The target is a DUF1499 domain-containing protein from Gemmatimonadota.

Target sequence: MIEESRRGSPDSGRPHVVDTRKPFGPEGRTYAAPFAAVWDLLDAEIRGRRNWELVHADEERGLFTVTCRCFMPPGTDDLSVWVCLDEDGLTRVDLRSSARGGRRDFGANQRRVHSIIRALDEALGTGNRVRR

Starting minibinder sequence: MSEEEVKEGIKKLREMAKKVKNASELQELFPVAMRLAKQAKSQEDKREIAEIAVKAGERVIKERKEKGSDEIVIKYVEEFLKRQKRLFSKVLK

Predicted starting complex, target first:
Amino acid sequence: MIEESRRGSPDSGRPHVVDTRKPFGPEGRTYAAPFAAVWDLLDAEIRGRRNWELVHADEERGLFTVTCRCFMPPGTDDLSVWVCLDEDGLTRVDLRSSARGGRRDFGANQRRVHSIIRALDEALGTGNRVRR
Amino acid sequence: MSEEEVKEGIKKLREMAKKVKNASELQELFPVAMRLAKQAKSQEDKREIAEIAVKAGERVIKERKEKGSDEIVIKYVEEFLKRQKRLFSKVLK
Repeated sequence: MIEESRRGSPDSGRPHVVDTRKPFGPEGRTYAAPFAAVWDLLDAEIRGRRNWELVHADEERGLFTVTCRCFMPPGTDDLSVWVCLDEDGLTRVDLRSSARGGRRDFGANQRRVHSIIRALDEALGTGNRVRR
Repeated sequence: MSEEEVKEGIKKLREMAKKVKNASELQELFPVAMRLAKQAKSQEDKREIAEIAVKAGERVIKERKEKGSDEIVIKYVEEFLKRQKRLFSKVLK
């Protein structure tokens, strides 16, 4: 799937794509934690997930590229995780998870993004600088 | 990448580094510096590229200290720079 026209929804995203950087997507997280701490935590989290393959860990760009094997229905999802500094040097995490070929995902990509965010929130505590 | 192209890249890197004002822009500088350093053939050029990027980070930290920024904010940028220096040292080998 290369491009789809919008169908009148305020969310211009597709059901098979979840992206925290888009309007109406889930919100990314900003942590009061150093870049390396968040990066190393994500690296360990990704490597510990069954049926995920870390394709590339580009630390200088702050990007993990991951493929996730699915079984209901069978297929491959692509996951990107960005670890970026804000202007102050706090660590922002954004994620994009999508099903290949525009396959319907039945909520798998949203559950995946929330699962990673929950793991980060639990490991880093209530460090969300924007609100308590 | 020719030696002339590397020298031009270094000049552009200096211009970009001079404009870095905050931690977000500092993070953006390092992949540009890393890519250029991997393409450079001489160790002298690789070290010059590393120095440009590291000095930009040191300037951001110095400016935050002079402005009286929160200690934790300064520490996070210092830790980021330390980590980037470590990554860069692998390119210099």

All structures and binding effects here are model predictions, and experiments might show something different.

What happens when the binder takes the mutations Y76S and L87M, both in helix 4? Y76 lies against the target's A32, A33, P34, G89 and L90 and hydrogen-bonds to the A32 backbone, while L87 touches target E59.

Predicted binding is greatly reduced, so the starting sequence remains the working design. Serine bonds to the backbone of target F35 and G89 but rests only against P34, and methionine reaches target E59 and E60. The new bonds probably cannot replace the ring's broad packing.

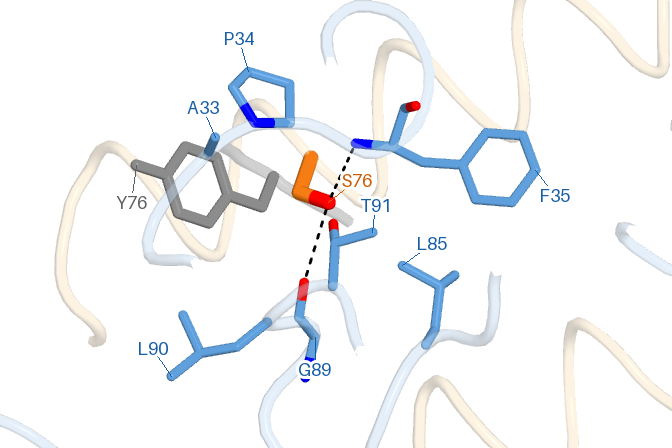
Y76S near target P34, F35 and G89, with the old side chain gray, the new one orange and target residues blue. These views use one predicted model apiece and draw its polar contacts as dashes; the text counts only contacts that most of the models share.

How does helix 4 respond to E79D and R83A? Binder E79 rests on target P34, and R83 touches target A36 and forms salt bridges with D40 and E59.

The pair sharply reduces predicted binding and is dropped. The shorter aspartate only grazes P34, and alanine makes no lasting contact. Losing a positive charge between two target acids is a likely cost, though this round cannot separate the mutations.

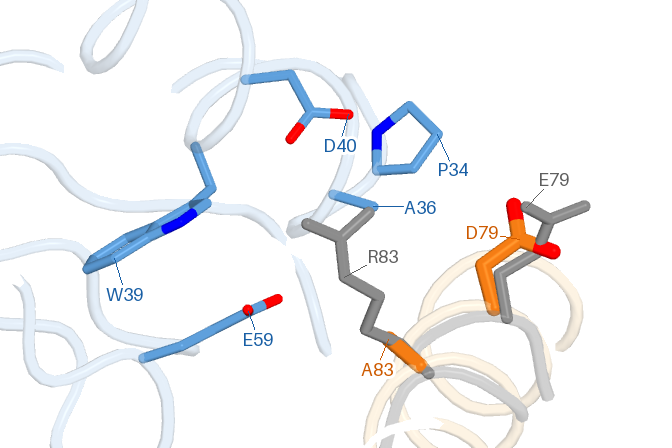
R83A and E79D beside target P34, A36, D40 and E59.

What do N22H and S24R do where a binder loop enters helix 2? N22 touches target E87, and S24 shares a backbone-to-backbone hydrogen bond with target D86.

They greatly reduce predicted binding, and neither is kept. The binder can no longer be placed reliably, so there are no contacts to explain the loss.

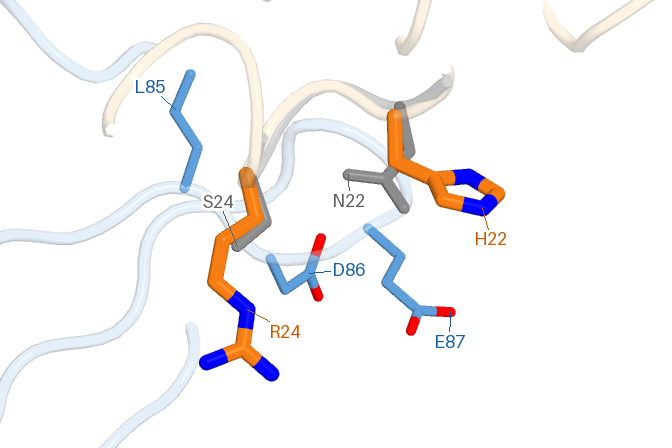
S24R and N22H with target L85, D86 and E87.

What if two binder arginines become hydrophobic, through R64I and R83L? R64, in helix 3, leans on target D88 and bonds to the backbone of E87 and D88. R83 pairs with target D40 and E59.

Predicted binding is much reduced, and the working design stands. Isoleucine loses touch with the target, while leucine meets F35 and E59 without salt bridges. Binder A23 also loses its backbone bond to target E87. Hydrophobic contact seems a poor substitute for charge pairing at position 83.

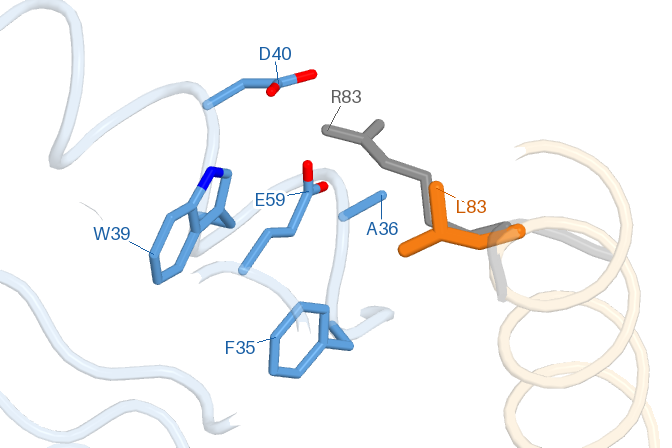
R83L among target F35, A36, D40 and E59.

How does the binder fare with R64A and L87K? R64 holds the target loop at E87 and D88, and L87 lies against target E59.

A large reduction in predicted binding rules the pair out. Lysine forms salt bridges with target E59 and E60, but alanine leaves the loop, and binder Y76 loses contact with target G89. Salt bridges often gain little over contact with water, which may be why these fail to compensate.

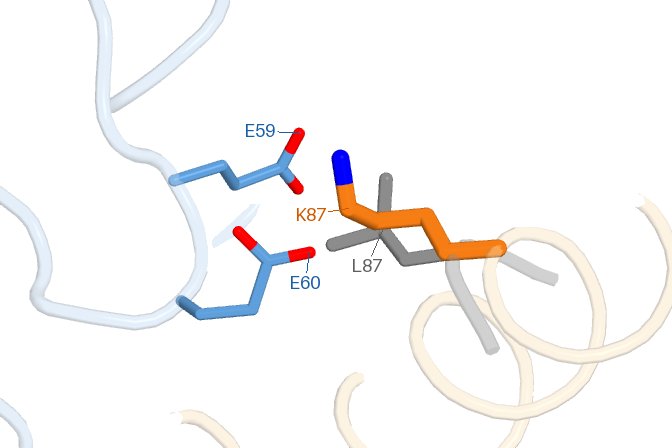
L87K next to target E59 and E60.

What about A23K, in helix 2, with Y76L? A23 sits against target L85 and bonds to the E87 backbone, while Y76 covers the target patch around P34 and L90.

Predicted binding is severely reduced, and neither mutation stays. No dependable arrangement of the complex emerges. Lysine might crowd the closely paired backbones, but no contacts confirm this.

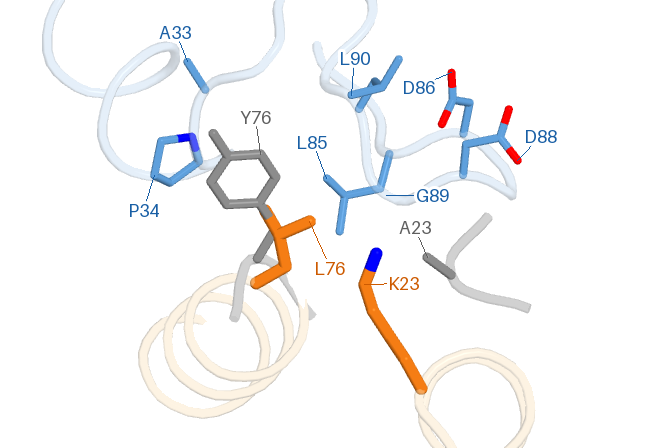
Y76L and A23K with target P34, L85, D86 and L90.

What follows from K38A in helix 2, together with R64Q? K38 makes a salt bridge with target E60, and R64 bonds to the backbone of target E87 and D88.

Predicted binding is reduced, so both are discarded. Alanine has no stable partner, and glutamine merely brushes E87. Removing two positive charges may weaken attraction to this acidic surface.

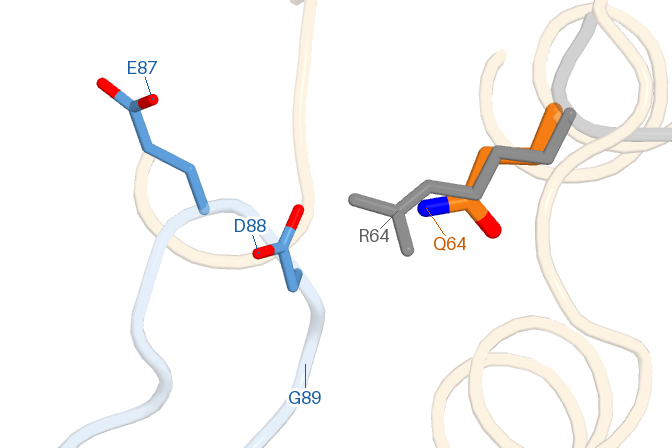
R64Q near target E87 and D88.

How do V73K and Y76N, a turn apart in helix 4, affect the interface? V73 touches target D88, and Y76 spans the neighboring patch.

The working design stays, as predicted binding is greatly reduced. Lysine meets target D88 and L90. Asparagine bonds to target T91 and the F35 and G89 backbone but gives up A32, A33 and L90. As with serine, polar bonds apparently cannot replace nonpolar coverage.

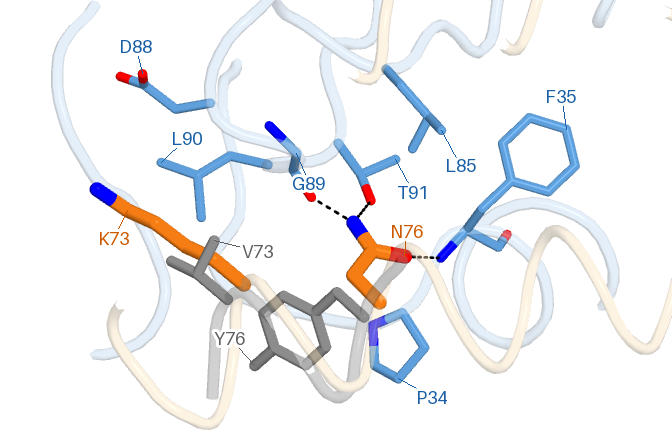
Y76N and V73K beside target F35, D88, G89 and T91.

What comes of Y76F with V77I? Y76 hydrogen-bonds to the backbone of target A32, and its neighbor V77 only skims target D88 and G89.

Predicted binding is improved, and both mutations enter the working design. Phenylalanine covers the same patch without the hydrogen bond, while isoleucine's contact remains faint. Binder R64 trades its bond to the target D88 backbone for a salt bridge with that residue. The hydroxyl appears dispensable, though neither mutation can be credited alone.

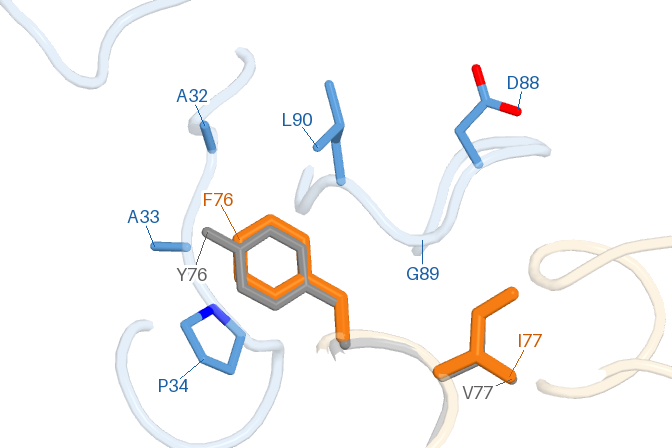
Y76F and V77I with target A32, P34, D88 and L90.

Do R64N and V73H make a difference? R64 pairs with target D88 and bonds to the E87 backbone, and V73 also touches D88.

Predicted binding is essentially unchanged, and the pair is not adopted. Histidine stays against D88, asparagine disengages, and binder K38 loses its salt bridge to target E60. Either those bridges matter little here or histidine compensates in a way the contacts do not reveal.

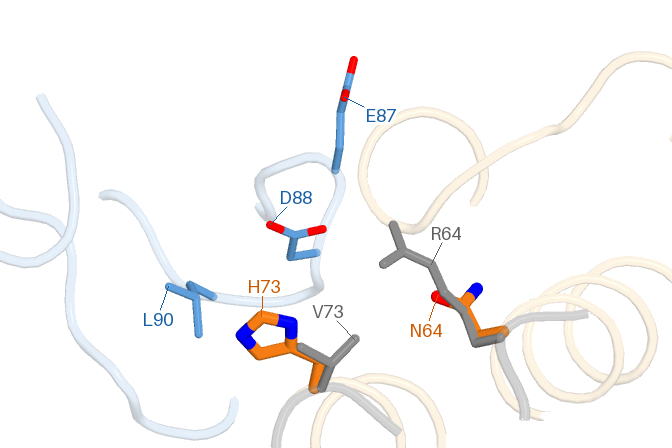
V73H and R64N near target E87, D88 and L90.

What is the effect of R35D, in helix 2, alongside F76L? R35 has no lasting partner in the working design, and F76 covers target A32, A33, P34, G89 and L90.

This round improves predicted binding, and both mutations are carried forward. Aspartate forms a salt bridge with target R61, where the starting design placed a like charge. Leucine retains the whole patch, and binder I77 settles against target D88. Charge complementarity and leucine's fit may both contribute. The earlier loss with A23K and Y76L now points more toward the lysine.

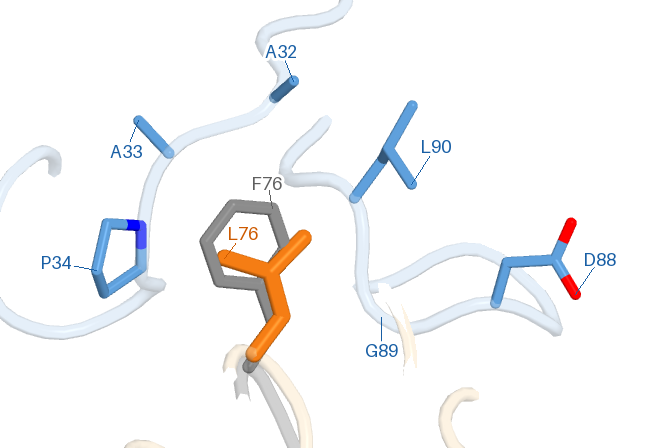
F76L against target A32, A33, P34, G89 and L90.

What happens with L76K and R83L? L76 covers the target patch around P34, while R83 bridges target D40 and E59.

Both are rejected, with predicted binding greatly reduced. Lysine bonds to the target A32 backbone but lies only against G89, and leucine touches just target F35. A charge on the nonpolar patch and a hydrocarbon beside the acids are probably both mismatched.

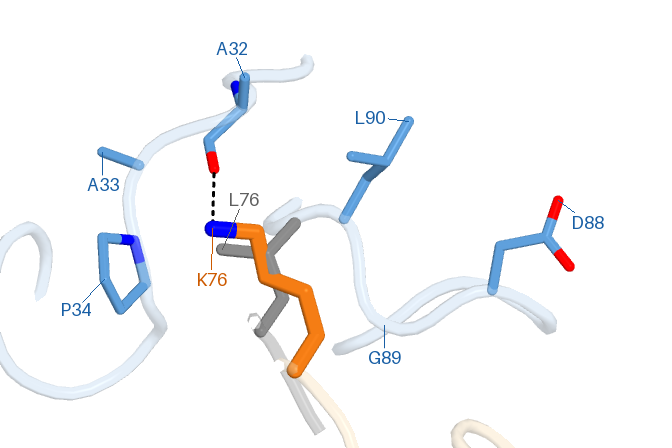
L76K near target A32, P34 and G89.

How does S24D combine with L76V? S24 bonds to the backbone of target L85 and D86, and L76 reaches across target A32 and L90.

Predicted binding is sharply reduced, so the working design holds. Aspartate keeps the D86 bond, loses the L85 bond and touches target E87, while valine falls short of A32 and L90. Repulsion between acids and reduced coverage could each contribute.

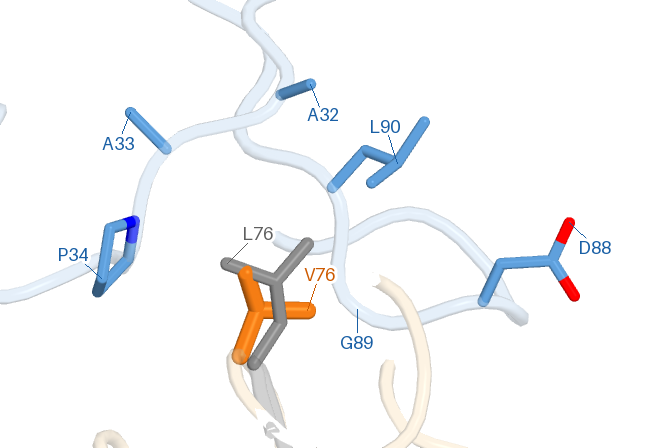
L76V with target A32, A33, P34, G89 and L90.

Where do E79Y and R83E lead? E79 rests on target P34, and R83 touches target A36 while pairing with D40 and E59.

They reduce predicted binding and are set aside. Tyrosine keeps the P34 contact and glutamate keeps A36, but both salt bridges vanish. The charge reversal is the likelier cause.

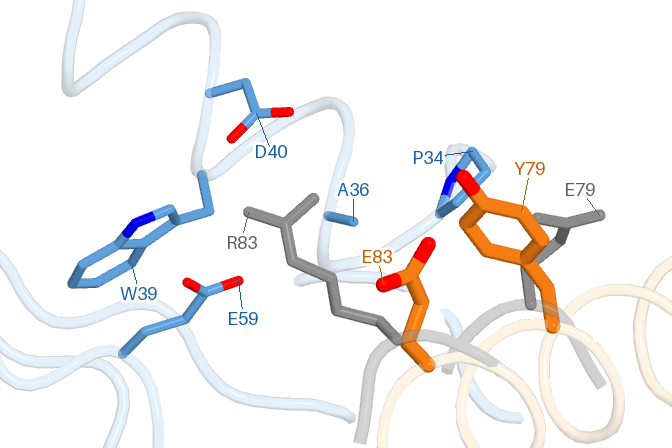
R83E and E79Y beside target P34, A36, D40 and E59.

What results from N22D and L76N? N22 lies against target E87, and L76 occupies the nonpolar patch.

The reduction in predicted binding is large, and neither is retained. Aspartate puts a like charge beside E87, while asparagine leaves the patch to bond with target T91 and the F35 and G89 backbone. The binder shifts, and its A23 and S24 lose their backbone bonds to the target, which probably adds to the cost.

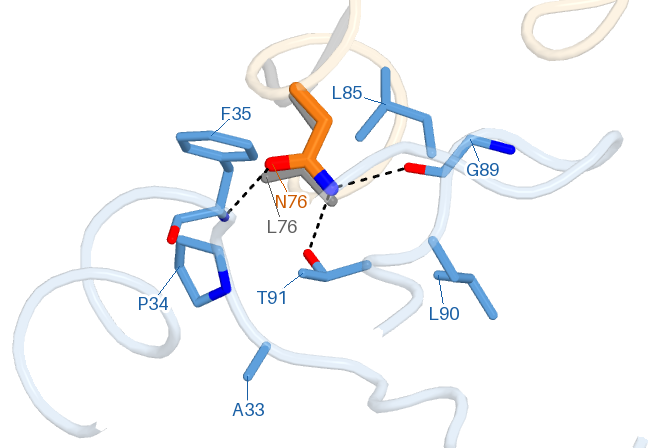
L76N near target F35, G89 and T91, with the old binder overlaid on the new pose.

What if helix 2 takes two tyrosines, P31Y and D35Y? P31 contacts target E60 and R61, and D35 pairs with R61.

Predicted binding is about unchanged, so proline and aspartate stay. Y31 keeps both contacts, Y35 finds no stable partner, and binder I77 loses contact with target D88. The R61 salt bridge may be dispensable, or the larger ring at 31 may offset its loss.

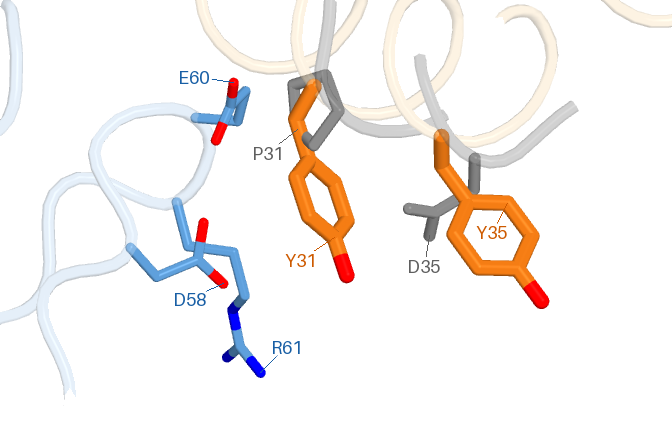
P31Y and D35Y next to target E60 and R61.

How do two alanines, S24A and L76A, perform? S24 bonds to the backbone of target L85 and D86, and L76 spreads over the patch.

Reduced predicted binding leaves the working design in place. A24 keeps the D86 bond but loses the one to L85, and A76 reaches only target G89. Lost packing again seems a likely cost, perhaps along with serine's hydroxyl.

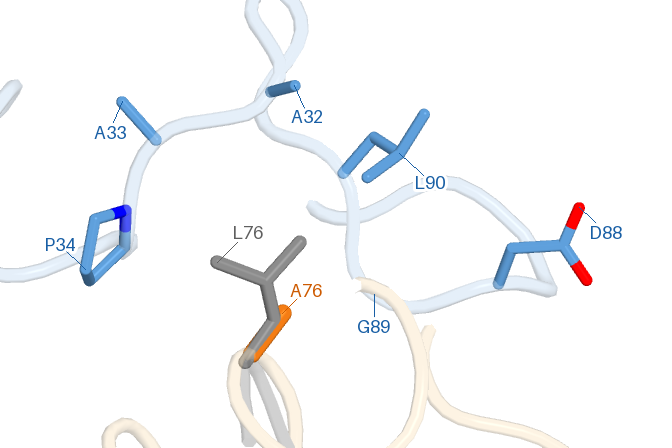
L76A beside target P34, G89 and L90.

What do A23R and R83Y bring? A23 sits close to target L85 and E87, and R83 bridges target D40 and E59.

Predicted binding is greatly reduced, and both are dropped. The binder's placement becomes too uncertain to assign contacts, as it does in the round with A23K. Crowding at 23 and lost charge at 83 are plausible causes.

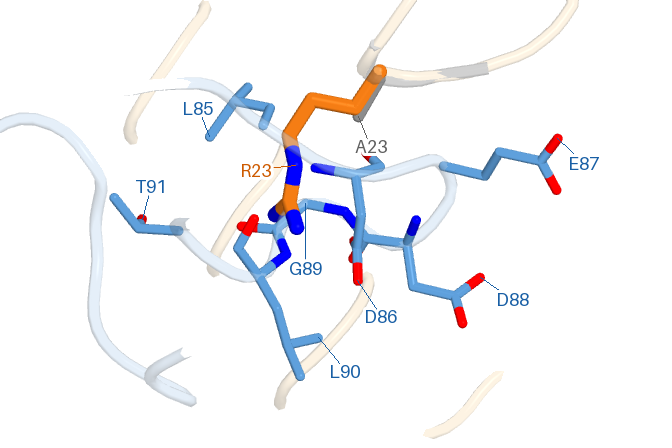
A23R near target L85, D86 and E87, with the variant overlaid on the earlier design's pose.

How does helix 4 take I77A and L87Y? I77 touches target D88, and L87 rests against target E59.

The pair reduces predicted binding and is not kept. Tyrosine stays against E59 and adds a hydrogen bond, while alanine no longer reaches the target. The new bond may not repay the packing lost at 77.

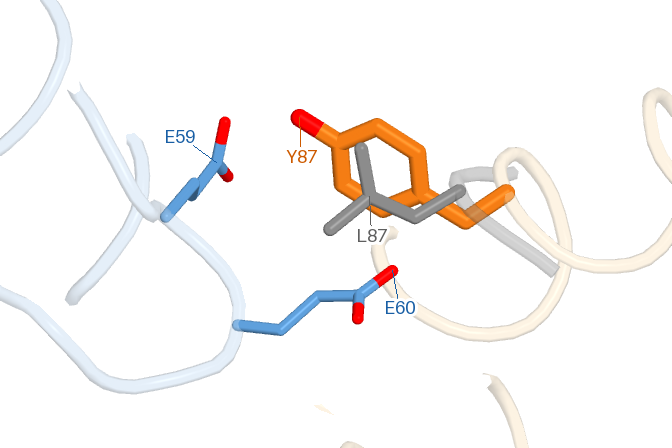
L87Y with target E59 and E60.

The best design overall carries R35D, Y76L and V77I, and its predicted binding is greatly improved over the start, with a confidently modelled interface.

Final minibinder sequence: MSEEEVKEGIKKLREMAKKVKNASELQELFPVAMDLAKQAKSQEDKREIAEIAVKAGERVIKERKEKGSDEIVIKLIEEFLKRQKRLFSKVLK

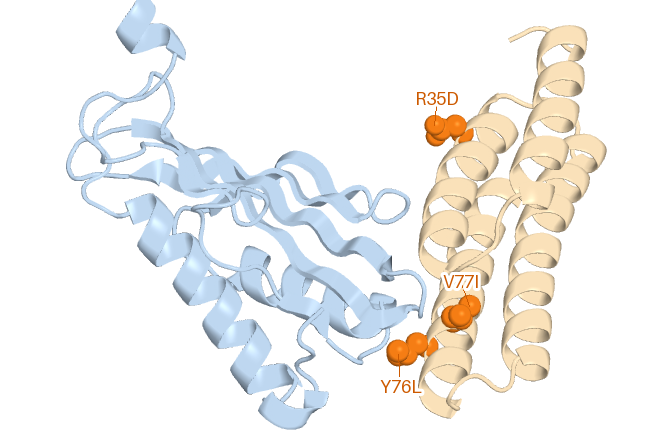
The final complex, with the target pale blue, the binder pale orange and side chains that differ from the start as orange spheres.

The predictions favor a nonpolar side chain at binder position 76, such as leucine or phenylalanine, large enough to span target A32, A33, P34, G89 and L90. They also favor arginine at 83, between target D40 and E59, and small residues at 23 and 24, where alanine and serine bond to the target backbone from L85 to E87. Aspartate at 35, facing target R61, and isoleucine at 77, beside target D88, accompany the gains, although paired mutations leave individual contributions uncertain. Binder Q27, M34 and F80 also make contact but are untested.

The predictions argue against small, polar aliphatic or charged residues at binder position 76, losing the charge at 83, long basic side chains at 23 or 24, and new acids beside target D86 and E87. Added hydrogen bonds do not appear worth the loss of nonpolar coverage.